The binder covers a mostly helical patch on an SGNH hydrolase-type esterase domain-containing protein from Actinomycetes, where nonpolar side chains lie among polar and charged ones. It is a minibinder of 90 residues that meets this surface mainly with its strands. All structures and binding outcomes described here are computed predictions, not measurements.

Target sequence: MIVNPAAFTVLCYGDSNTFGQPSDGRGRLPSDLRWTGRLQQRLGAGYAIIEEGLGGRTTDLDDPDRDDRNGRIYFRPCLRSHSPLDLVVIMLGNNDLKTKFNREADAIAAALEGYIDDVERTAWTRTGGVPAILLVSPIHLDAEQPGFAEQSSEYDADSVRKSRELSAVIRRLADRRKASFADAAIVACPGVDGVHLSADSHEALSQLIANEIRSIV

Starting binder: MTEEELKKLAEKAMEEAKEEFLKYKDELLKIADSVEVDFIVTIDGKVYMLSDPLVFEKNEPKGKKKYIGDVQIFNIKGFKVVQLIHLRLK

Predicted structure:
């Protein structure tokens, strides 16, 4: 809940890693343990962090097995509901890598360009301008983790390879569109399931993102 | 090497990174009213050590409300040490 009307307001739009899916269990990490909550604590009351994470969210793909996972469908309503905004942070792409979607990294970056277009078209700041945009390249999938075999119905070796390709294509998109960029994989990795952020990675990611956000202000 | 041995080596890598930063702190304070730095010690994104922020302030902050963030990565004792610097410009 936003209680400081002067706060620098940040929308964090993401998937299960923003929602707070634990790597070693079920449910949802408590709000103070997932990276968005840690980010709020680190930035303090001069910032308002808005969480919009959803497990399984793709950039723009309908999931035939799960309703409401096409992130592009909700994104414009989400921007309208939360504006005015100062910054939109987007961390998506790993769910697009599920084998059933057979998607390449370049196509994921192309889908993310649509998000930049939606922000520019739909969201507004308090002065009527366009919010800043931070694209965050997600963590790499890790097939060496002991629980990754249980993910084999959703992810394969190509998924892992493609996850390592995302940072380059997303950085090029950010540079071309003059959006900010951060690579989560420099400080963060999956926990035991090889897919979802480890507990230490939630903290490290919050530090990286806080550093980037403070530079935009 | 055991996880405990790696954590001890990561601590030494962090202290080395902090010592190198301290050599340049005063140069940063020539252009900034405050400098904040965090260190994250990793191997392939796996975190072995996180620092508390180090904060250096020259005086009561009266400078501009413009900030610069920077990310630098060093290789120390087999770790990637990620240095997150946040400056408040004069």
């Amino acid at each position: 809940m936003i209680v400081n009307p002067a706060a620098f307001t940040v929308l964090c739009y993401g998937d299960s890693n923003t929602f707070g899916q634990p790597s070693d269990g079920r449910g949802r990490l408590p709000s103070d343990l997932r990276w968005t909550g840690r980010l709020q604590q680190r930035l303090g009351a001069g910032y308002a962090i808005i969480e919009e994470g959803l497990g399984g969210r793709t950039t723009d793909l309908d999931d035939p097995d799960r309703d409401d996972r096409n992130g592009r469908i909700y994104f414009r309503p989400c921007l309208r509901s939360h504006s005015p905004l100062d910054l939109v942070v987007i961390m998506l792409g790993n769910n697009d890598l599920k084998t059933k979607f057979n998607r390449e990294a370049d196509a994921i970056a192309a889908a993310l360009e649509g998000y930049i277009d939606d922000v520019e078209r739909t969201a507004w700041t308090r002065t009527g301008g366009v919010p800043a945009i931070l694209l965050v390249s997600p963590i790499h999938l890790d097939a060496e983790q002991p629980g990754f075999a249980e993910q084999s119905s959703e992810y394969d070796a190509d998924s892992v390879r493609k996850s390592r390709e995302l940072s380059a294509v997303i950085r090029r998109l950010a540079d071309r569109r003059k959006a900010s960029f951060a690579d989560a994989a420099i400080v963060a990795c999956p926990g035991v399931d090889g897919v979802h952020l480890s507990a230490d990675s939630h903290e490290a990611l919050s530090q990286l993102i806080a550093n980037e956000i403070r530079s935009i202000v | 090497m055991t996880e405990e041995e790696l954590k001890k080596l990561a601590e030494k890598a962090m202290e080395e990174a902090k010592e190198e930063f301290l050599k340049y702190k005063d140069e940063l304070l020539k252009i900034a009213d405050s400098v904040e730095v965090d260190f994250i010690v990793t191997i392939d994104g796996k975190v072995y050590m996180l620092s508390d922020p180090l904060v250096f302030e020259k005086n009561e902050p009266k400078g501009k409300k413009k900030y610069i963030g920077d990310v630098q990565i060093f290789n120390i004792k087999g770790f990637k040490v990620v240095q997150l610097i946040h400056l408040r410009l004069k």

At the outset, binder Ile40, Ile73, Val82 and Leu84 cover target Ile186, Val187, Ala204, Gln207, Leu208 and Asn211. Binder Glu36 and Asp38 form salt bridges with target Arg214 and Arg42, respectively. Each mutant carries swaps in the binder and is compared with the running best, initially the starting design.

The swap p.His86Arg is predicted to leave binding about the same. On strand 5, histidine rests against target Arg214. Arginine keeps that contact and hydrogen-bonds to target Asn211, while binder Tyr67 also meets Arg214. However, the new positive charge lies near that of Arg214, which may cancel the gains. His86 stays.

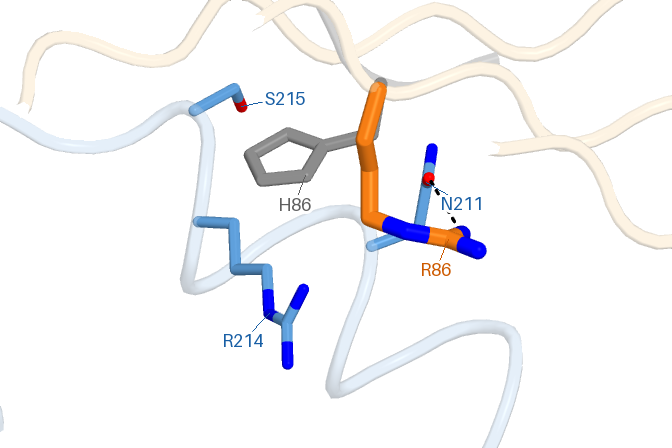
The p.His86Arg site is shown with the old side chain in gray, the new one in orange, and target Asn211, Arg214 and Ser215 in blue. These views use one predicted model apiece and draw its polar contacts as dashes; the discussion ignores those that don't recur across predictions.

With p.Asp44Asn, predicted binding diminishes sharply. This loop aspartate only grazes target Cys189, yet replacing its charged group with an amide leaves the binder without a reliable placement. So slight a contact does not explain the loss.

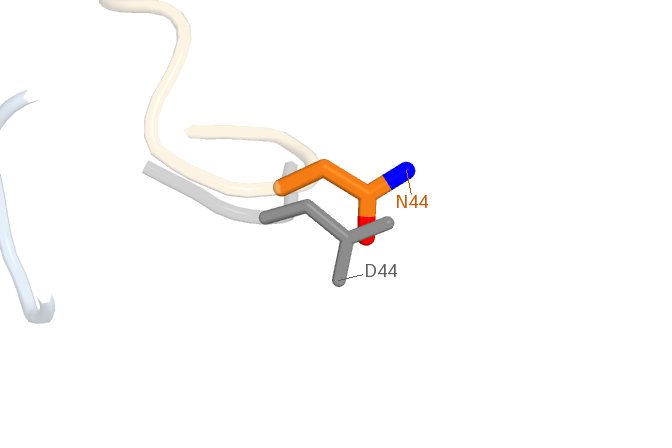
The p.Asp44Asn site has no target residue near enough to be drawn.

Together, p.Ile40Leu and p.Ile85Asp are predicted to diminish binding greatly. Ile40 on strand 1 lies against target Val187, Ala204 and Gln207, whereas Ile85 on strand 5 just brushes target Asn211. The mutant cannot be docked with confidence. Altered branching at 40 could spoil the fit, or a charge at 85 could unsettle the strand, but the effects cannot be separated.

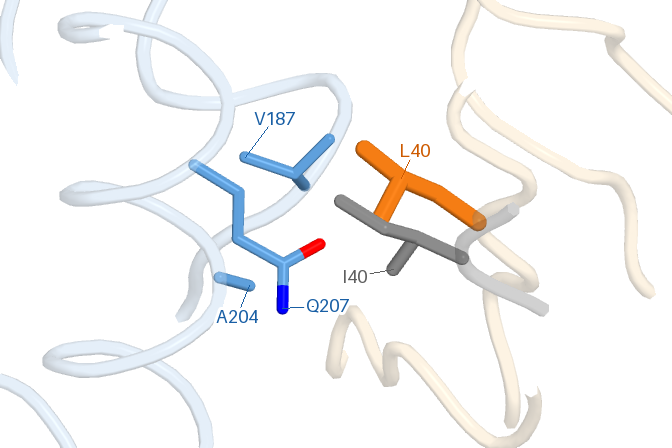
The p.Ile40Leu swap, overlaid on the earlier design's pose, appears with target Val187, Ala204 and Gln207.

Combining p.Leu50Pro with p.Gly69Asp steeply diminishes modelled binding. Leu50, in a loop, contacts target Glu203 and Ala204, and the backbone of Gly69 on strand 4 hydrogen-bonds to target Ser215. No dependable complex emerges after the swaps. Proline restricts the backbone and aspartate adds bulk and charge, so either could be responsible.

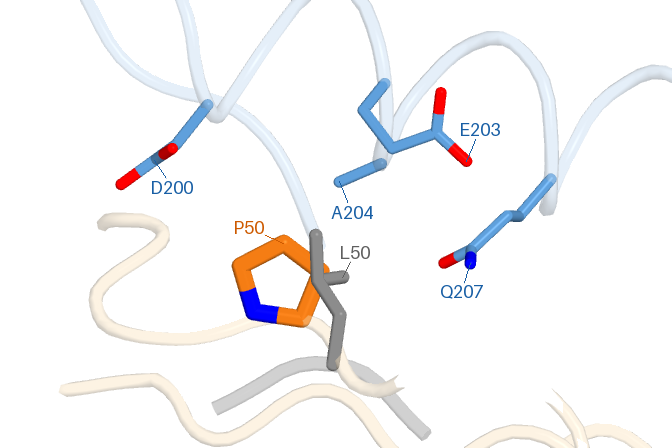
The p.Leu50Pro site is drawn with target Asp200, Glu203, Ala204 and Gln207.

The p.Asp38His mutant is expected to have greatly diminished binding. Aspartate on strand 1 pairs with target Arg42, but with histidine the binder's position becomes uncertain. A bulkier, mostly neutral ring is probably a poor substitute for a carboxylate beside arginine.

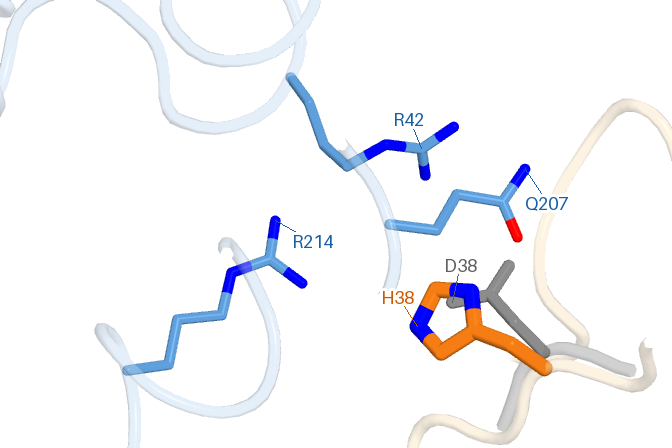
Target Arg42, Gln207 and Arg214 accompany p.Asp38His, overlaid on the earlier design's pose.

For p.Ser51Tyr, the prediction is strongly diminished binding. The loop serine scarcely reaches target Gln207, and the tyrosine mutant has no well-defined bound arrangement. The loop may not accommodate a large ring, although the contacts do not establish this.

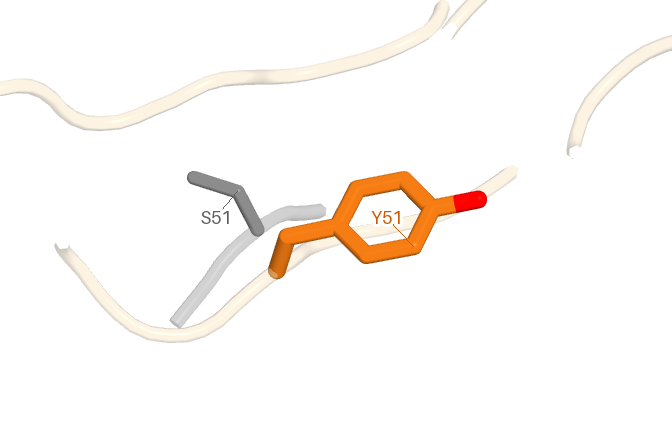
The p.Ser51Tyr site is shown with no target residue within drawing distance.

The swap p.Val47Gln is predicted to diminish binding severely. Valine on strand 2 sits against target Asp200, while glutamine yields no trustworthy placement. Valine is compact, nonpolar and well suited to strands, and the longer polar chain may sacrifice those advantages.

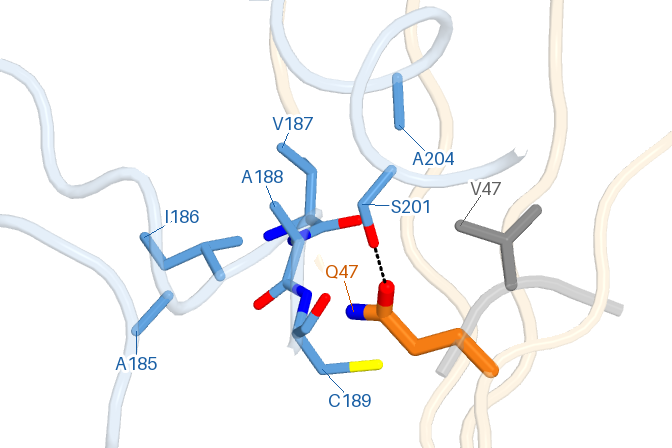
The view of p.Val47Gln includes target Ile186, Val187, Cys189, Ser201 and Ala204.

At the same position, p.Val47Leu diminishes predicted binding. Leucine still meets target Asp200, but binder Ile40, Lys46 and Ile73 lose their respective contacts with target Gln207, Cys189 and Ile186. New contacts from binder Glu36, Asp38 and Tyr67 to target Arg42, Gln207 and Arg214 apparently do not compensate. The two swaps at 47 suggest that nonpolar character helps and that valine's shape matters too.

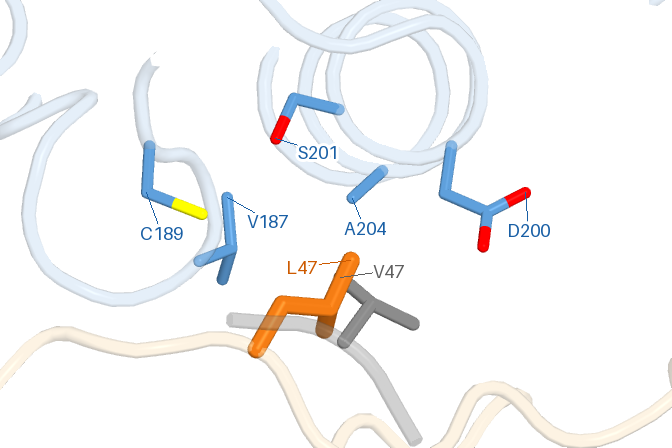
The p.Val47Leu site appears with target Val187, Cys189, Asp200, Ser201 and Ala204.

A mutant carrying p.Gly45Pro and p.Leu50Gln shows greatly diminished binding in the prediction. The loop at Gly45 skims target Ala185 through Cys189 and Ser201, while Leu50 lies against target Glu203 and Ala204. With both replaced, the binding mode is unresolved. A stiffened loop and a lost nonpolar contact are both plausible causes.

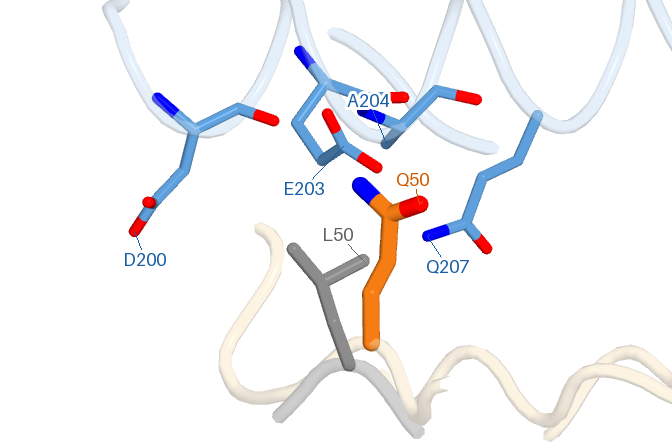
Overlaid on the earlier design's pose, p.Leu50Gln is shown with target Asp200, Glu203, Ala204 and Gln207.

The single swap p.Gly45Lys is predicted to diminish binding. Where glycine only skimmed the surface, lysine forms a salt bridge with target Asp142 but also approaches the positive target Arg164. Binder Lys80 and Val82 gain contacts with target Ile186, while binder Lys46 loses target Cys189. Repulsion and reduced loop flexibility may outweigh the new salt bridge. The starting design remains the running best.

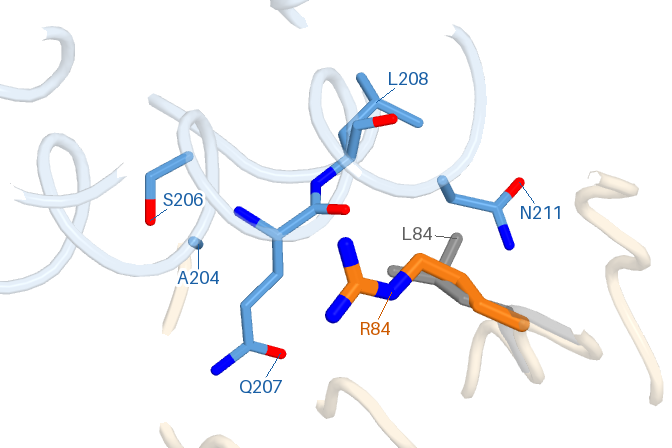
The p.Leu84Arg swap, overlaid on the earlier design's pose, appears with target Gln207, Leu208 and Asn211.



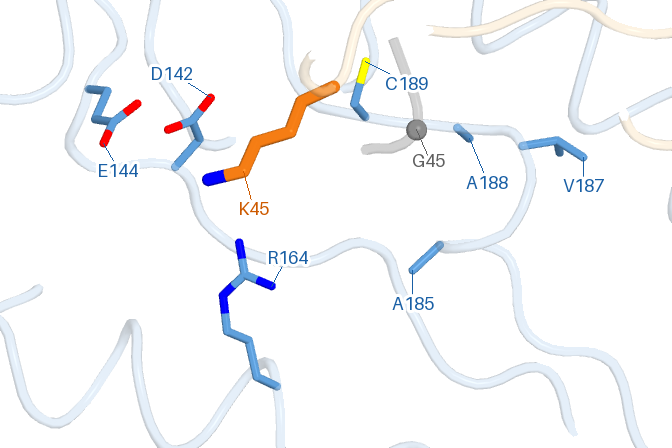
The p.Gly45Lys site is drawn with target Asp142, Glu144, Arg164 and Cys189.

Tried just before p.Gly45Lys, and also on the starting design, p.Leu84Arg sharply diminishes computed binding. Leu84 on strand 5 nestles against target Gln207, Leu208 and Asn211, whereas arginine gives no credible docking. This site probably cannot accommodate a long, charged side chain.

With p.Ala13Leu, the prediction is a boost in binding. Neither residue at this position on helix 1 makes steady contact with the target. Elsewhere, binder Thr42 gains target Val187 and Cys189, and binder Val47 also reaches Cys189. Binder Glu36 loses its salt bridge to target Arg214, and binder Lys46 and Leu50 part from target Cys189 and Glu203. The larger side chain may adjust the binder's internal packing and thus how its strands sit. This mutant becomes the running best.

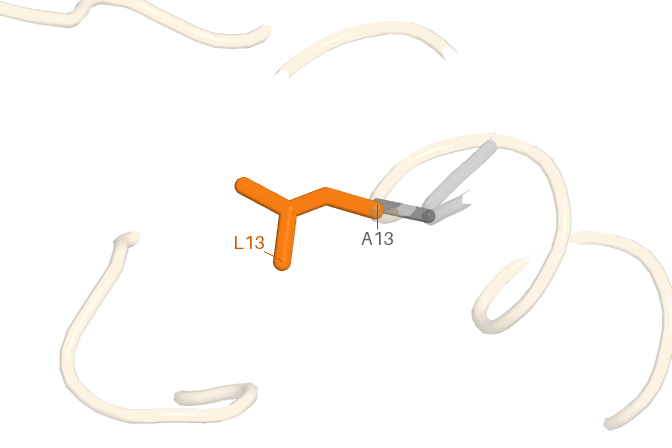
The p.Ala13Leu site lies too far from the target for any target residue to be drawn.

Adding p.Asp52Glu and p.Val71Thr is predicted to boost binding. Loop position 52 has no steady target contact before or after. On strand 4, valine only brushes target Ile186, Leu208 and Asn211, whereas the similarly shaped threonine hydrogen-bonds to Asn211. That bond is a plausible source of the gain, though neither swap is tested alone. Both pass into the running best.

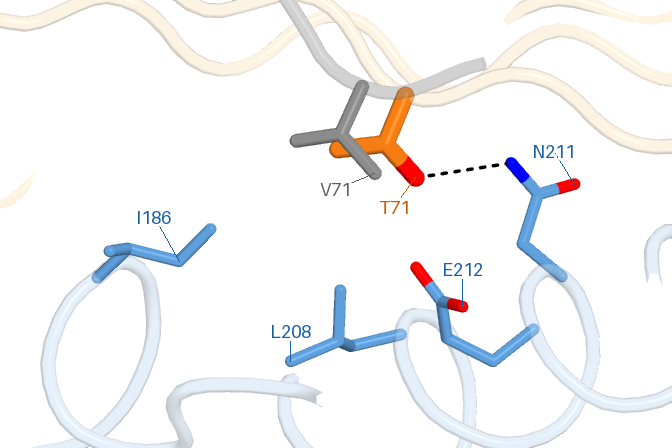
The p.Val71Thr site appears with target Ile186, Leu208, Asn211 and Glu212.

Pairing p.Met49Glu with p.Ile73Ala greatly diminishes expected binding. In the running best, Met49 on strand 2 lies across target Asp200, Glu203 and Ala204, and Ile73 on strand 4 covers target Ile186. The mutant has no reliable placement. Glutamate may be repelled by the acidic residues, and alanine may be too short to cover Ile186. Neither swap is kept.

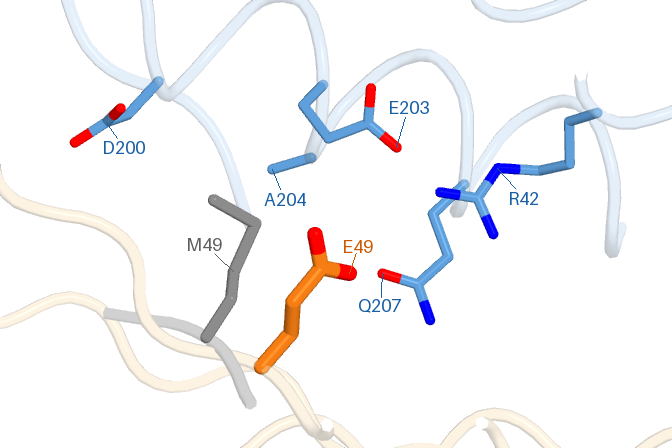
The p.Met49Glu site is shown with target Arg42, Asp200, Glu203, Ala204 and Gln207.

The swaps p.Ile40Thr and p.Gly69Ser are together predicted to diminish binding strongly. Thr40 retains target Val187 but loses Ala204 and Gln207. Gly69 by now only grazes target Asn211, Arg214 and Ser215; serine hydrogen-bonds to Asn211, while binder Asp70 and Thr71 lose their bonds to it. Binder Thr42 also leaves target Val187, although binder Glu36 regains target Arg214. The mutant seems to give up nonpolar packing while merely exchanging hydrogen bonds, and it is not carried forward.

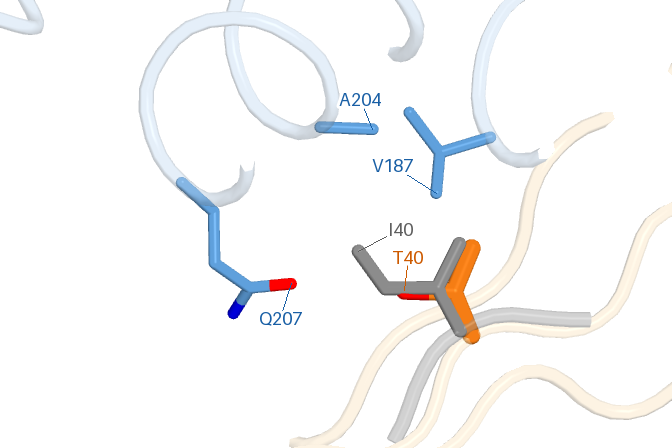
The p.Ile40Thr site is drawn with target Val187, Ala204 and Gln207.

The overall best design carries p.Ala13Leu, p.Asp52Glu and p.Val71Thr. Its interface is modelled with confidence, and the swaps together are predicted to boost binding greatly over the start.

Final binder: MTEEELKKLAEKLMEEAKEEFLKYKDELLKIADSVEVDFIVTIDGKVYMLSEPLVFEKNEPKGKKKYIGDTQIFNIKGFKVVQLIHLRLK

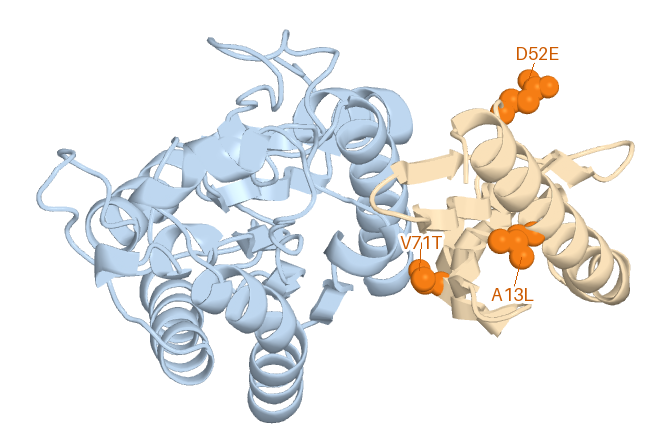
The whole final complex shows the target in pale blue and the binder in pale orange, with side chains that differ from the start as orange spheres.

Against this target, the predictions favor strands with a nonpolar center. Binder Ile40, Ile73 and Val82 cover target Ile186, Val187 and Ala204, binder Leu84 fits against target Gln207, Leu208 and Asn211, and the compact binder Thr42 and Val47 meet target Cys189. An uncharged Met49 on the binder lies over the acidic target Asp200 and Glu203.

Around that center they favor polar partners: binder Thr71 and the Asp70 backbone for target Asn211, and binder His86 and Tyr67 for target Arg214. Target Arg42 pairs with a binder carboxylate, from Asp38 at the start and Glu36 in the final design. Away from the main contacts, the binder fares better with leucine at 13 and with Asp44, Gly45 and Ser51 retained. The predictions argue against arginine at 84, histidine at 38 and longer side chains at 47. Less certainly, because the swaps come in pairs, they also disfavor reshaping Ile40, shortening Ile73, placing an acid at 49, and replacing Leu50 or Gly69.